A nanobody against the histone H1-like protein Hc1

The surface we are looking at is a helical face of Hc1, a histone H1-like protein from Dyadobacter. It is rich in aspartate and glutamate, with some lysine, arginine and leucine among them, and our binder, a nanobody, covers it with all three CDR loops.

The target sequence, possibly one domain of the protein: MVLITKFRSKHAFLACERHFLKLKNKENMARFDEVKDLILSLEGDFDKFYNKGNQAAGTRVRKGMQDLKTLAQDIRAEVQNKKNEGEK

The starting binder: DVQLVESGGGLVQAGGSLGLSCAASGTIDSIYSMGWYRQAPGKQREMVATSYVSGRTEYADSAKGRFTISRDNAKNTVYLQMNSLKPEDTAVYYCNYRPLRRGSGREEYWGQGTQVTVSS

Backbone model:
Amino acid sequence: MVLITKFRSKHAFLACERHFLKLKNKENMARFDEVKDLILSLEGDFDKFYNKGNQAAGTRVRKGMQDLKTLAQDIRAEVQNKKNEGEK
Amino acid sequence: DVQLVESGGGLVQAGGSLGLSCAASGTIDSIYSMGWYRQAPGKQREMVATSYVSGRTEYADSAKGRFTISRDNAKNTVYLQMNSLKPEDTAVYYCNYRPLRRGSGREEYWGQGTQVTVSS
Repeated sequence: MVLITKFRSKHAFLACERHFLKLKNKENMARFDEVKDLILSLEGDFDKFYNKGNQAAGTRVRKGMQDLKTLAQDIRAEVQNKKNEGEK
Repeated sequence: DVQLVESGGGLVQAGGSLGLSCAASGTIDSIYSMGWYRQAPGKQREMVATSYVSGRTEYADSAKGRFTISRDNAKNTVYLQMNSLKPEDTAVYYCNYRPLRRGSGREEYWGQGTQVTVSS
């Protein structure tokens, strides 16, 4: 097959394998990235509320923290389910 | 419960520009990301550009320097400005939306797509 023939080269095969491993690692860290991006999205509003007294920013911080709570609960449940599947 | 409507596609000569937009409507919860993917005939769908809730953006190598993603959060709308278009950019472009919550709901939503054709 043409694709198999194109991967005869050692360099082409290793490059393809490294790309696949990067995609797999990115998928496995998706929950961590979601938490990180959510926290980063709140940094400005934390500063505006705690350091500058902006009350509307305080409302947005509270909303963001509720989102974080929900996301954390989802992750806890997901981890438990994966542990249960592994014990089967 | 969520609909994504793309617009802005069409036919353009190589070197030209197009702006795509995608408006999300319905029950929109907290947005993790909105972005653009494309699929040319006989090829797999690929990411073109993604805008994350943090303001972080991600571009495919083929799009860097030519395409710009932006969002209007008040309108739940994502835009893709495409400059210096090439025939290899010809594809159906799809809007993608990922909410923060997964629960028992959907992980992501897709638009129906808009055709972009770049003639040589």

Residues are numbered sequentially along each chain, not by an antibody scheme. Every structure and binding effect here is computed, and none is measured.

At the start, the binder's Tyr32 in CDR1 and Ser54 in CDR2 hydrogen-bond to the target's Asp37. The binder's Val53 rests against that aspartate and its Arg56 forms a salt bridge with it, while CDR3 lies by the target's Asp67 and Thr70. Each variant is built on the best design so far and compared with it.

We begin with serine 54 to threonine and leucine 100 to tyrosine, and the predicted complex is far looser than the starting one. Threonine keeps the hydroxyl that serine offers the target's Asp37 but adds a methyl group, and tyrosine enlarges a side chain lying against the target's Asp67. Either could crowd the interface, but the variant cannot be placed reliably on the target, so that is an inference.

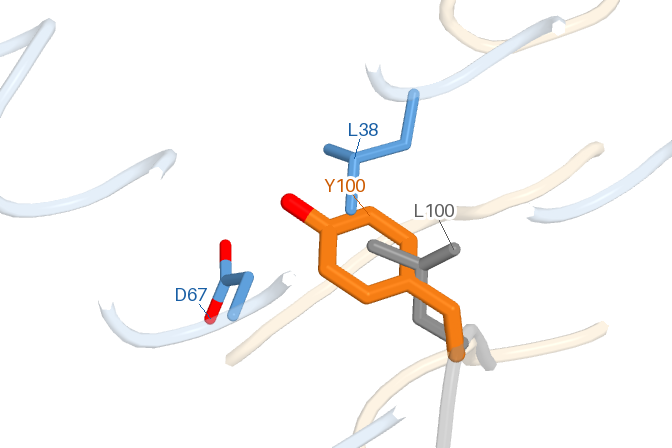
Leucine 100 to tyrosine, laid onto the earlier pose near Leu38 and Asp67, with the old side chain gray, the new one orange and the target's residues blue. Only one of the repeated predictions is pictured each time, with dashes for its possible hydrogen bonds; only those that persist from model to model count as bonds in the text.

We try serine 54 to alanine with glycine 103 to lysine; modelled binding drops steeply. Alanine cannot make serine's hydrogen bond to the target's Asp37. Glycine only grazes the target's Asp74, and although lysine could in principle pair with it, there is no dependable structure to show that.

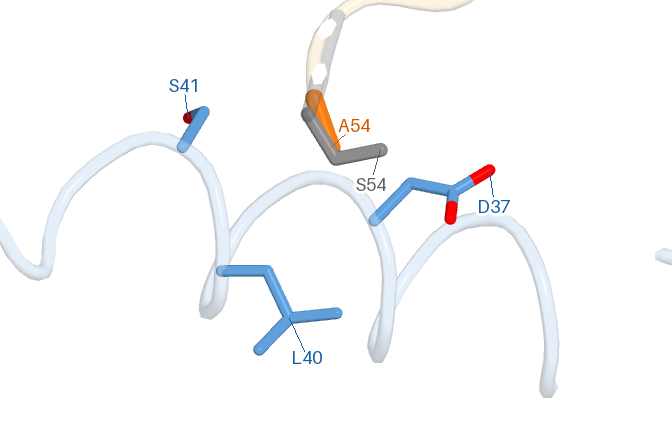
Serine 54 to alanine, beside the target's Asp37, Leu40 and Ser41.

Here's the takeaway for tyrosine 32 to tryptophan with arginine 102 to leucine: predicted binding deteriorates badly. Tyrosine lies against the target's Glu34 and Asp37, and tryptophan is larger and lacks its hydroxyl. Leucine removes a positive charge near the target's Arg31, but any relief is apparently outweighed. Where the new side chains sit is uncertain.

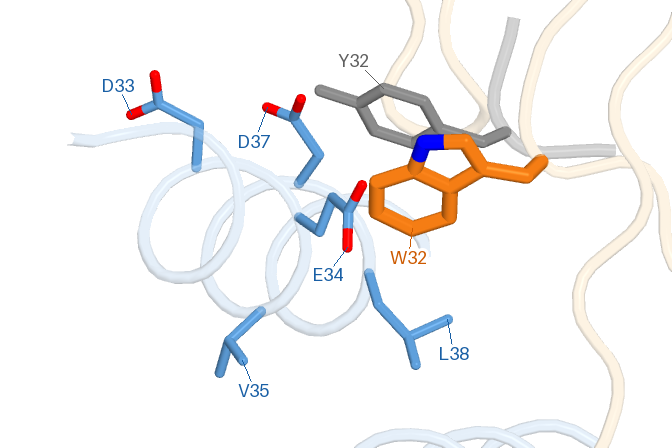
Tyrosine 32 to tryptophan, among the target's Asp33, Glu34, Asp37 and Leu38.

With serine 54 to alanine and glycine 103 to asparagine, the complex is expected to be much looser. Its geometry is unresolved, but alanine has now fared poorly with two different partners. That suggests the hydrogen bond to the target's Asp37 matters, although both variants also give up a flexible glycine.

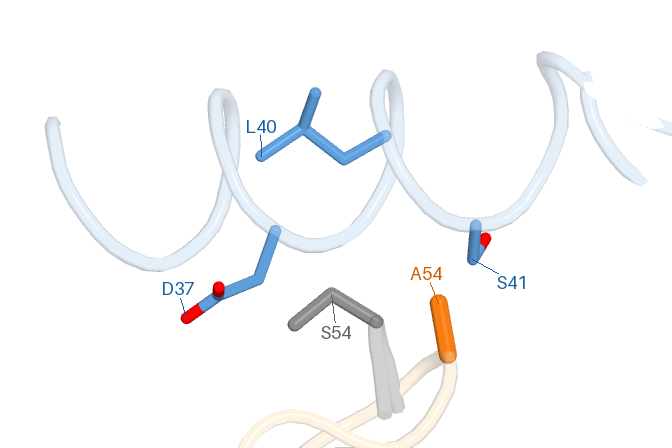
Serine 54 to alanine, laid onto the earlier pose by the target's Asp37, Leu40 and Ser41.

Next come glutamate 58 to tryptophan and arginine 101 to isoleucine; computed binding falls sharply. The glutamate forms a salt bridge with the target's Lys26, and the arginine forms one with its Asp67. Neither uncharged replacement can do that. No trustworthy pose emerges, and we cannot divide the loss between the swaps.

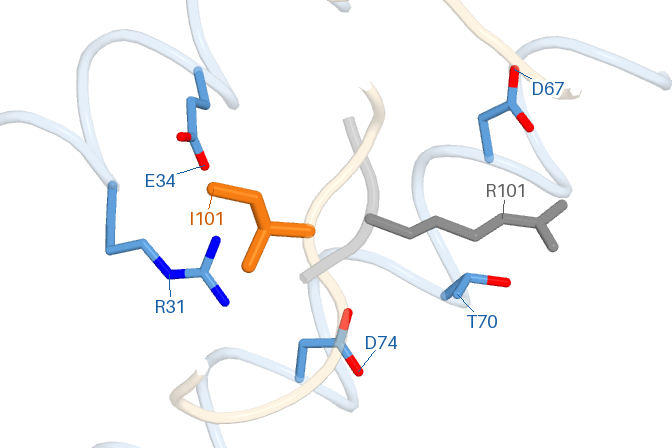
Arginine 101 to isoleucine, laid onto the earlier pose near the target's Asp67, Thr70 and Asp74.

For tyrosine 32 to phenylalanine with arginine 102 to phenylalanine, the takeaway is that predicted binding deteriorates greatly. Position 32 keeps its ring but loses the hydroxyl suited to the target's Asp37, while position 102 loses its charge near the target's Arg31. A ring alone may be insufficient at 32, though the second swap and an uncertain pose leave that open.

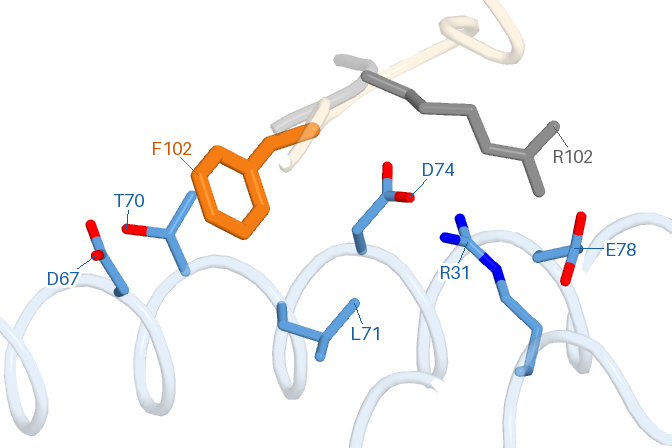
Arginine 102 to phenylalanine, with the target's Arg31, Leu71, Asp74 and Glu78.

The binder bearing tyrosine 52 to lysine and serine 54 to lysine forms a far looser complex in the prediction. Tyrosine 52 only brushes the target's Asp37, whereas the serine hydrogen-bonds to it. Lysines complement that acid in charge, yet the binder finds no convincing placement. Perhaps a long side chain cannot reproduce serine's close fit.

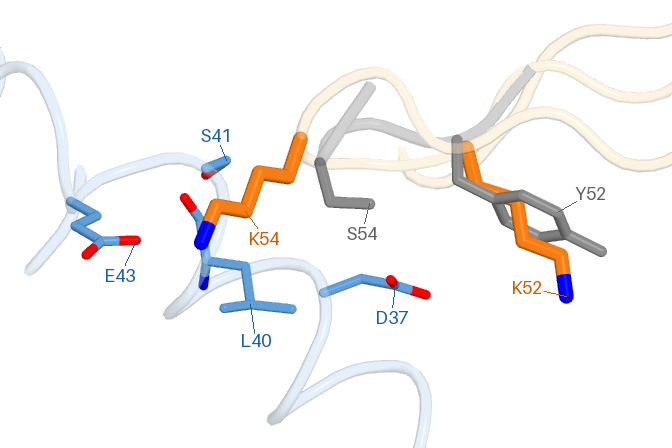
Tyrosine 52 and serine 54 to lysine, laid onto the earlier pose by the target's Asp37, Leu40, Ser41 and Glu43.

We try serine 30 to tyrosine with tyrosine 32 to arginine; binding drops a long way, according to the model. The small serine hydrogen-bonds to the target's Lys63 and Asp67, and the original tyrosine to its Asp37. These swaps may disturb CDR1's hold on both patches, though the new contacts cannot be established.

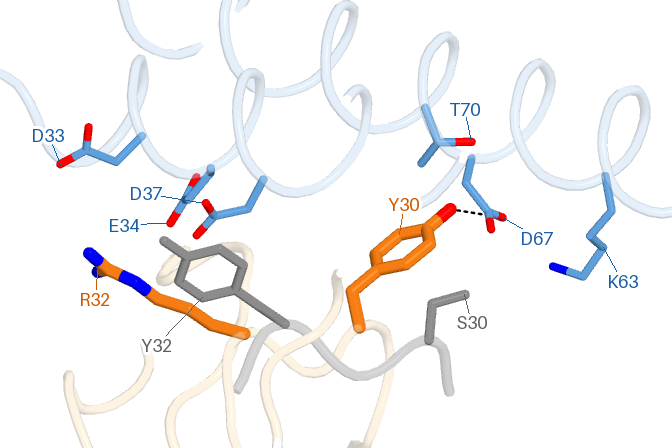
Serine 30 to tyrosine and tyrosine 32 to arginine, with the target's Glu34, Asp37, Lys63 and Asp67.

The takeaway for arginine 56 to histidine with arginine 101 to valine is that predicted binding deteriorates. Valine gives up the salt bridge to the target's Asp67 but nestles against its Thr70 and Leu71. Histidine loses the bridge to the target's Asp37 and makes no lasting contact, and the binder's Val53 slips off the target's Ser41. The losses plausibly outweigh the new nonpolar contact.

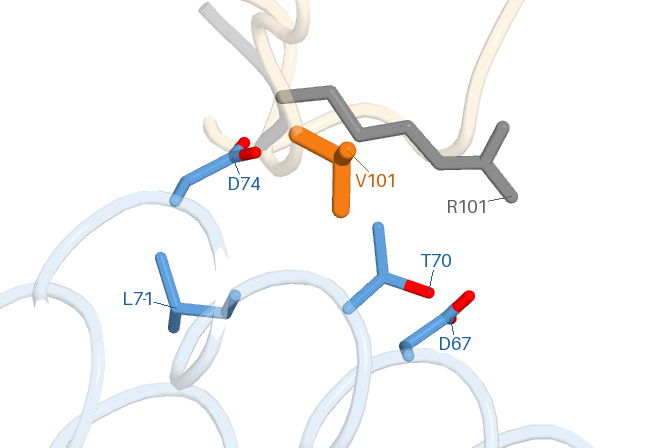
Arginine 101 to valine, beside the target's Asp67, Thr70, Leu71 and Asp74.

With tyrosine 32 to lysine and glycine 103 to lysine, the complex is predicted to be looser. Both swaps bring positive charge toward target acids, Glu34 and Asp37 in one case and Asp74 in the other. The binding mode is unclear, but charge apparently does not make up for removing the ring and the glycine.

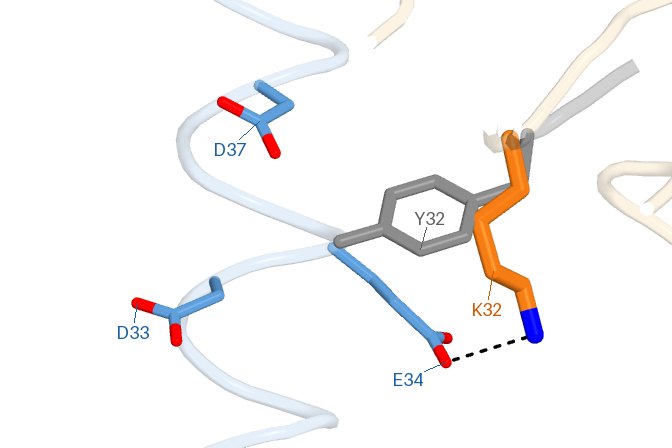
Tyrosine 32 to lysine, near the target's Asp33, Glu34 and Asp37.

Now we pair tyrosine 32 to lysine with glycine 103 to histidine; modelled binding drops. The binder shifts, and the lysine forms a salt bridge with the target's Glu34 while approaching the like charge of its Arg31. Tyrosine's hydrogen bond to the target's Asp37 is gone, and histidine finds no stable partner. The new bridge seems a poor trade.

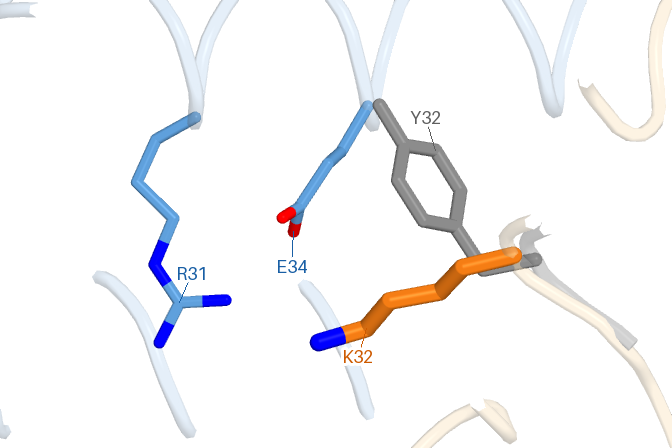
Tyrosine 32 to lysine, with the old binder laid onto the new pose by the target's Arg31 and Glu34.

Here's the takeaway for arginine 56 to lysine with arginine 102 to phenylalanine: computed binding weakens. Lysine keeps the charge facing the target's Asp37 but lacks arginine's broad hydrogen-bonding head. That may matter, or the cost may come from the phenylalanine near the target's Arg31. Without a reliable structure we cannot tell.

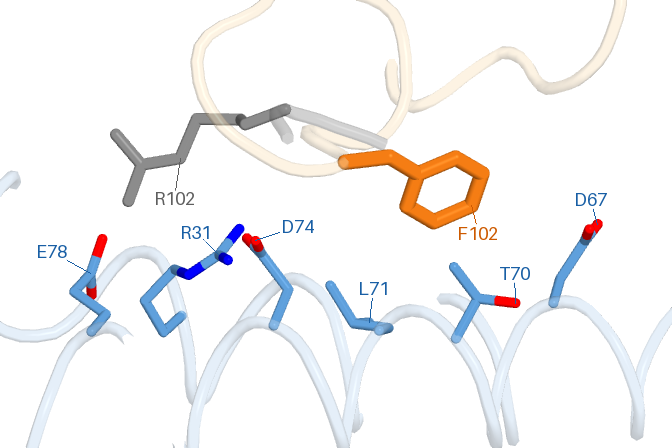
Arginine 102 to phenylalanine, with the target's Arg31, Asp67, Leu71 and Asp74.

The complex carrying serine 30 to histidine and tyrosine 32 to arginine is expected to be far looser. The swaps replace the binder's hydrogen-bonding side chains at the target's Lys63, Asp67 and Asp37, and no clear pose results. Both newcomers can form hydrogen bonds, so the difficulty may be their size and reach.

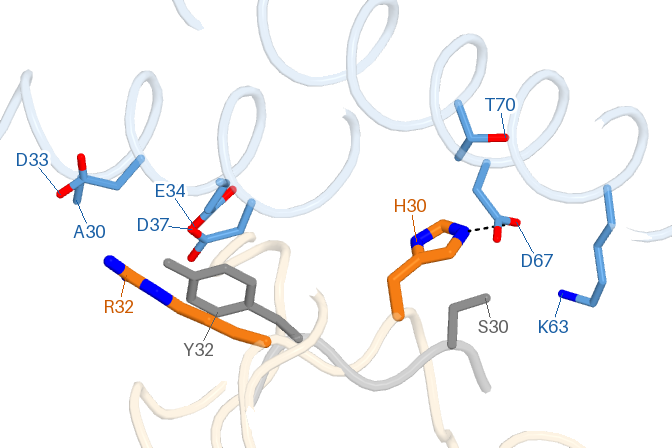
Serine 30 to histidine and tyrosine 32 to arginine, with the target's Glu34, Asp37, Lys63 and Asp67.

We try serine 54 to arginine with arginine 102 to glutamine; predicted binding plunges. Arginine may be too large for serine's place against the target's Asp37, and removing the charge near the target's Arg31 does not rescue the variant. Its placement is too uncertain to say more. The starting binder is still the best design so far.

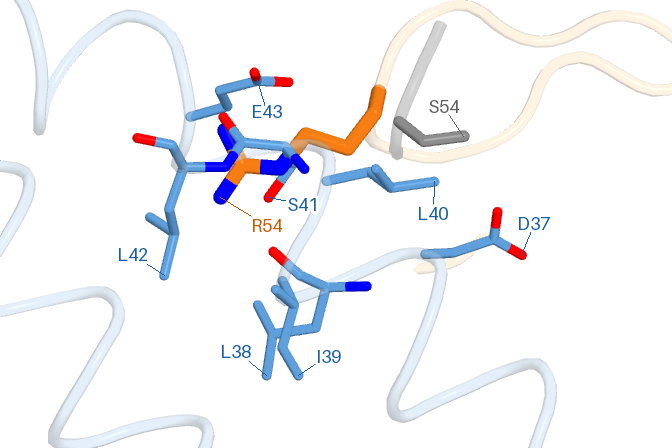
Serine 54 to arginine, laid onto the earlier pose along the target's Asp37 through Glu43.

For valine 53 to asparagine with arginine 101 to asparagine, the takeaway is that predicted binding improves. Asn53 rests against the target's Asp37 and Ser41, as valine did. Asn101 still touches the target's Thr70, shedding both the salt bridge to its Asp67 and the repulsion from its Lys63, while the binder's Asp29 comes unfavorably close to that same Asp67. Less repulsion at 101 or a more polar residue at 53 may help, but the contacts do not clearly explain the gain. We carry both swaps forward.

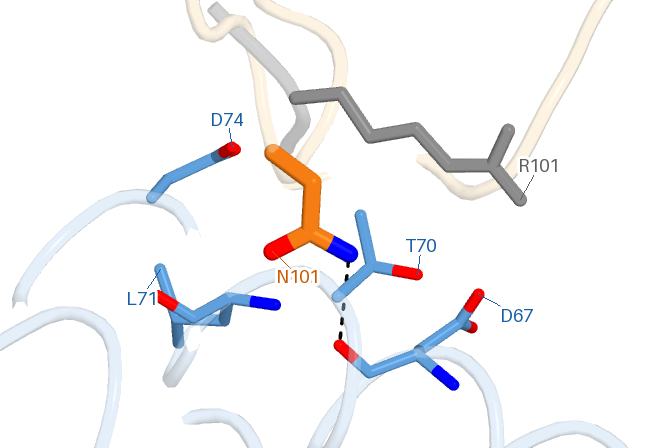
Arginine 101 to asparagine, beside the target's Asp67, Thr70, Leu71 and Asp74.

With serine 30 to arginine and tyrosine 32 to valine, the modelled complex is far looser than with the best design so far. Serine here hydrogen-bonds to the target's Asp67, and arginine may be too long to take its place. Valine has neither tyrosine's reach nor its hydroxyl for the target's Asp37. The new arrangement itself is unresolved.

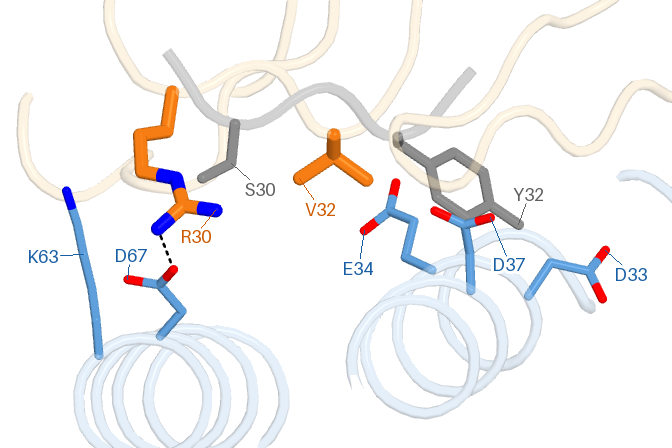
Serine 30 to arginine and tyrosine 32 to valine, with the target's Glu34, Asp37, Lys63 and Asp67.

We try asparagine 101 to isoleucine with glycine 103 to arginine; computed binding rises. Isoleucine keeps the contact with the target's Thr70 and extends it to Leu71, a natural partner for a nonpolar side chain. Glycine skimmed the target's Asp74, and arginine holds no persistent contact. This points toward the isoleucine without isolating it, and would imply that the earlier losses with isoleucine or valine here reflect the other residues in those variants. Both swaps are carried forward.

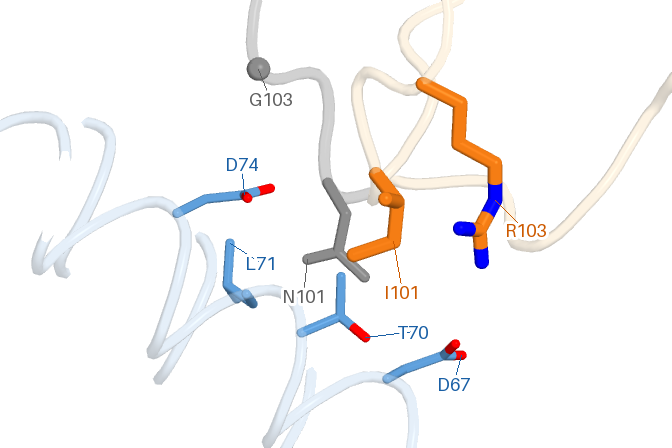
Asparagine 101 to isoleucine and glycine 103 to arginine, with the target's Asp67, Thr70, Leu71 and Asp74.

Here's the takeaway for tyrosine 32 to serine with asparagine 53 to isoleucine: predicted binding deteriorates severely. Serine hardly reaches the target's Glu34 and loses the hydrogen bond to its Asp37, suggesting that a hydroxyl needs the ring to deliver it. Isoleucine stays against the target's Asp37 but trades its Ser41 for Leu38. Neither swap is kept.

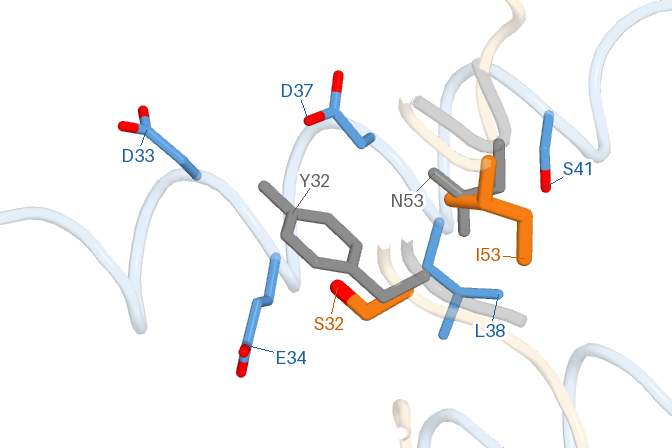
Tyrosine 32 to serine and asparagine 53 to isoleucine, with the target's Glu34, Asp37, Leu38 and Ser41.

The best design overall therefore carries valine 53 to asparagine, arginine 101 to isoleucine and glycine 103 to arginine. It is predicted to bind far better than the starting binder, with moderate confidence in the modelled interface.

Its sequence: DVQLVESGGGLVQAGGSLGLSCAASGTIDSIYSMGWYRQAPGKQREMVATSYNSGRTEYADSAKGRFTISRDNAKNTVYLQMNSLKPEDTAVYYCNYRPLIRRSGREEYWGQGTQVTVSS

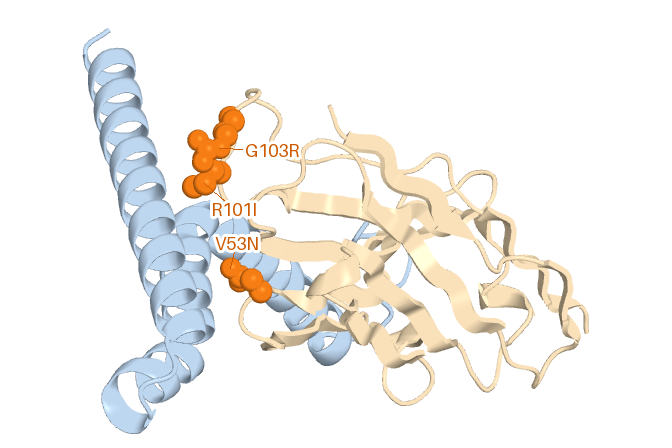
The whole final complex, with the target pale blue, the binder pale orange and the side chains that differ from the start as orange spheres.

So what does this target want? The predictions favor a binder that surrounds the target's Asp37 with tyrosine at 32, a small hydroxyl at 54 and arginine at 56, with asparagine fitting at 53. They also favor keeping the binder's Ser30 for the target's Asp67 and, on thinner evidence, its Glu58 for the target's Lys26. In CDR3 the favored design sets Leu100 against the target's Leu38 and Asp67, and a nonpolar Ile101 against the target's Thr70 and Leu71. The binder's Asp29 and Arg102 form salt bridges with the target's Lys63 and Glu34 respectively, each despite a like charge nearby, while its Arg103 has no clear role.

The predictions argue against replacing the binder's Tyr32, Ser54, Arg56 or Arg102, enlarging its Ser30, or trading a fitted hydrogen bond for positive charge just because the surface is acidic. Since every variant pairs two swaps, that advice is firmest at positions 32 and 54, where many different replacements all accompany weaker predicted binding.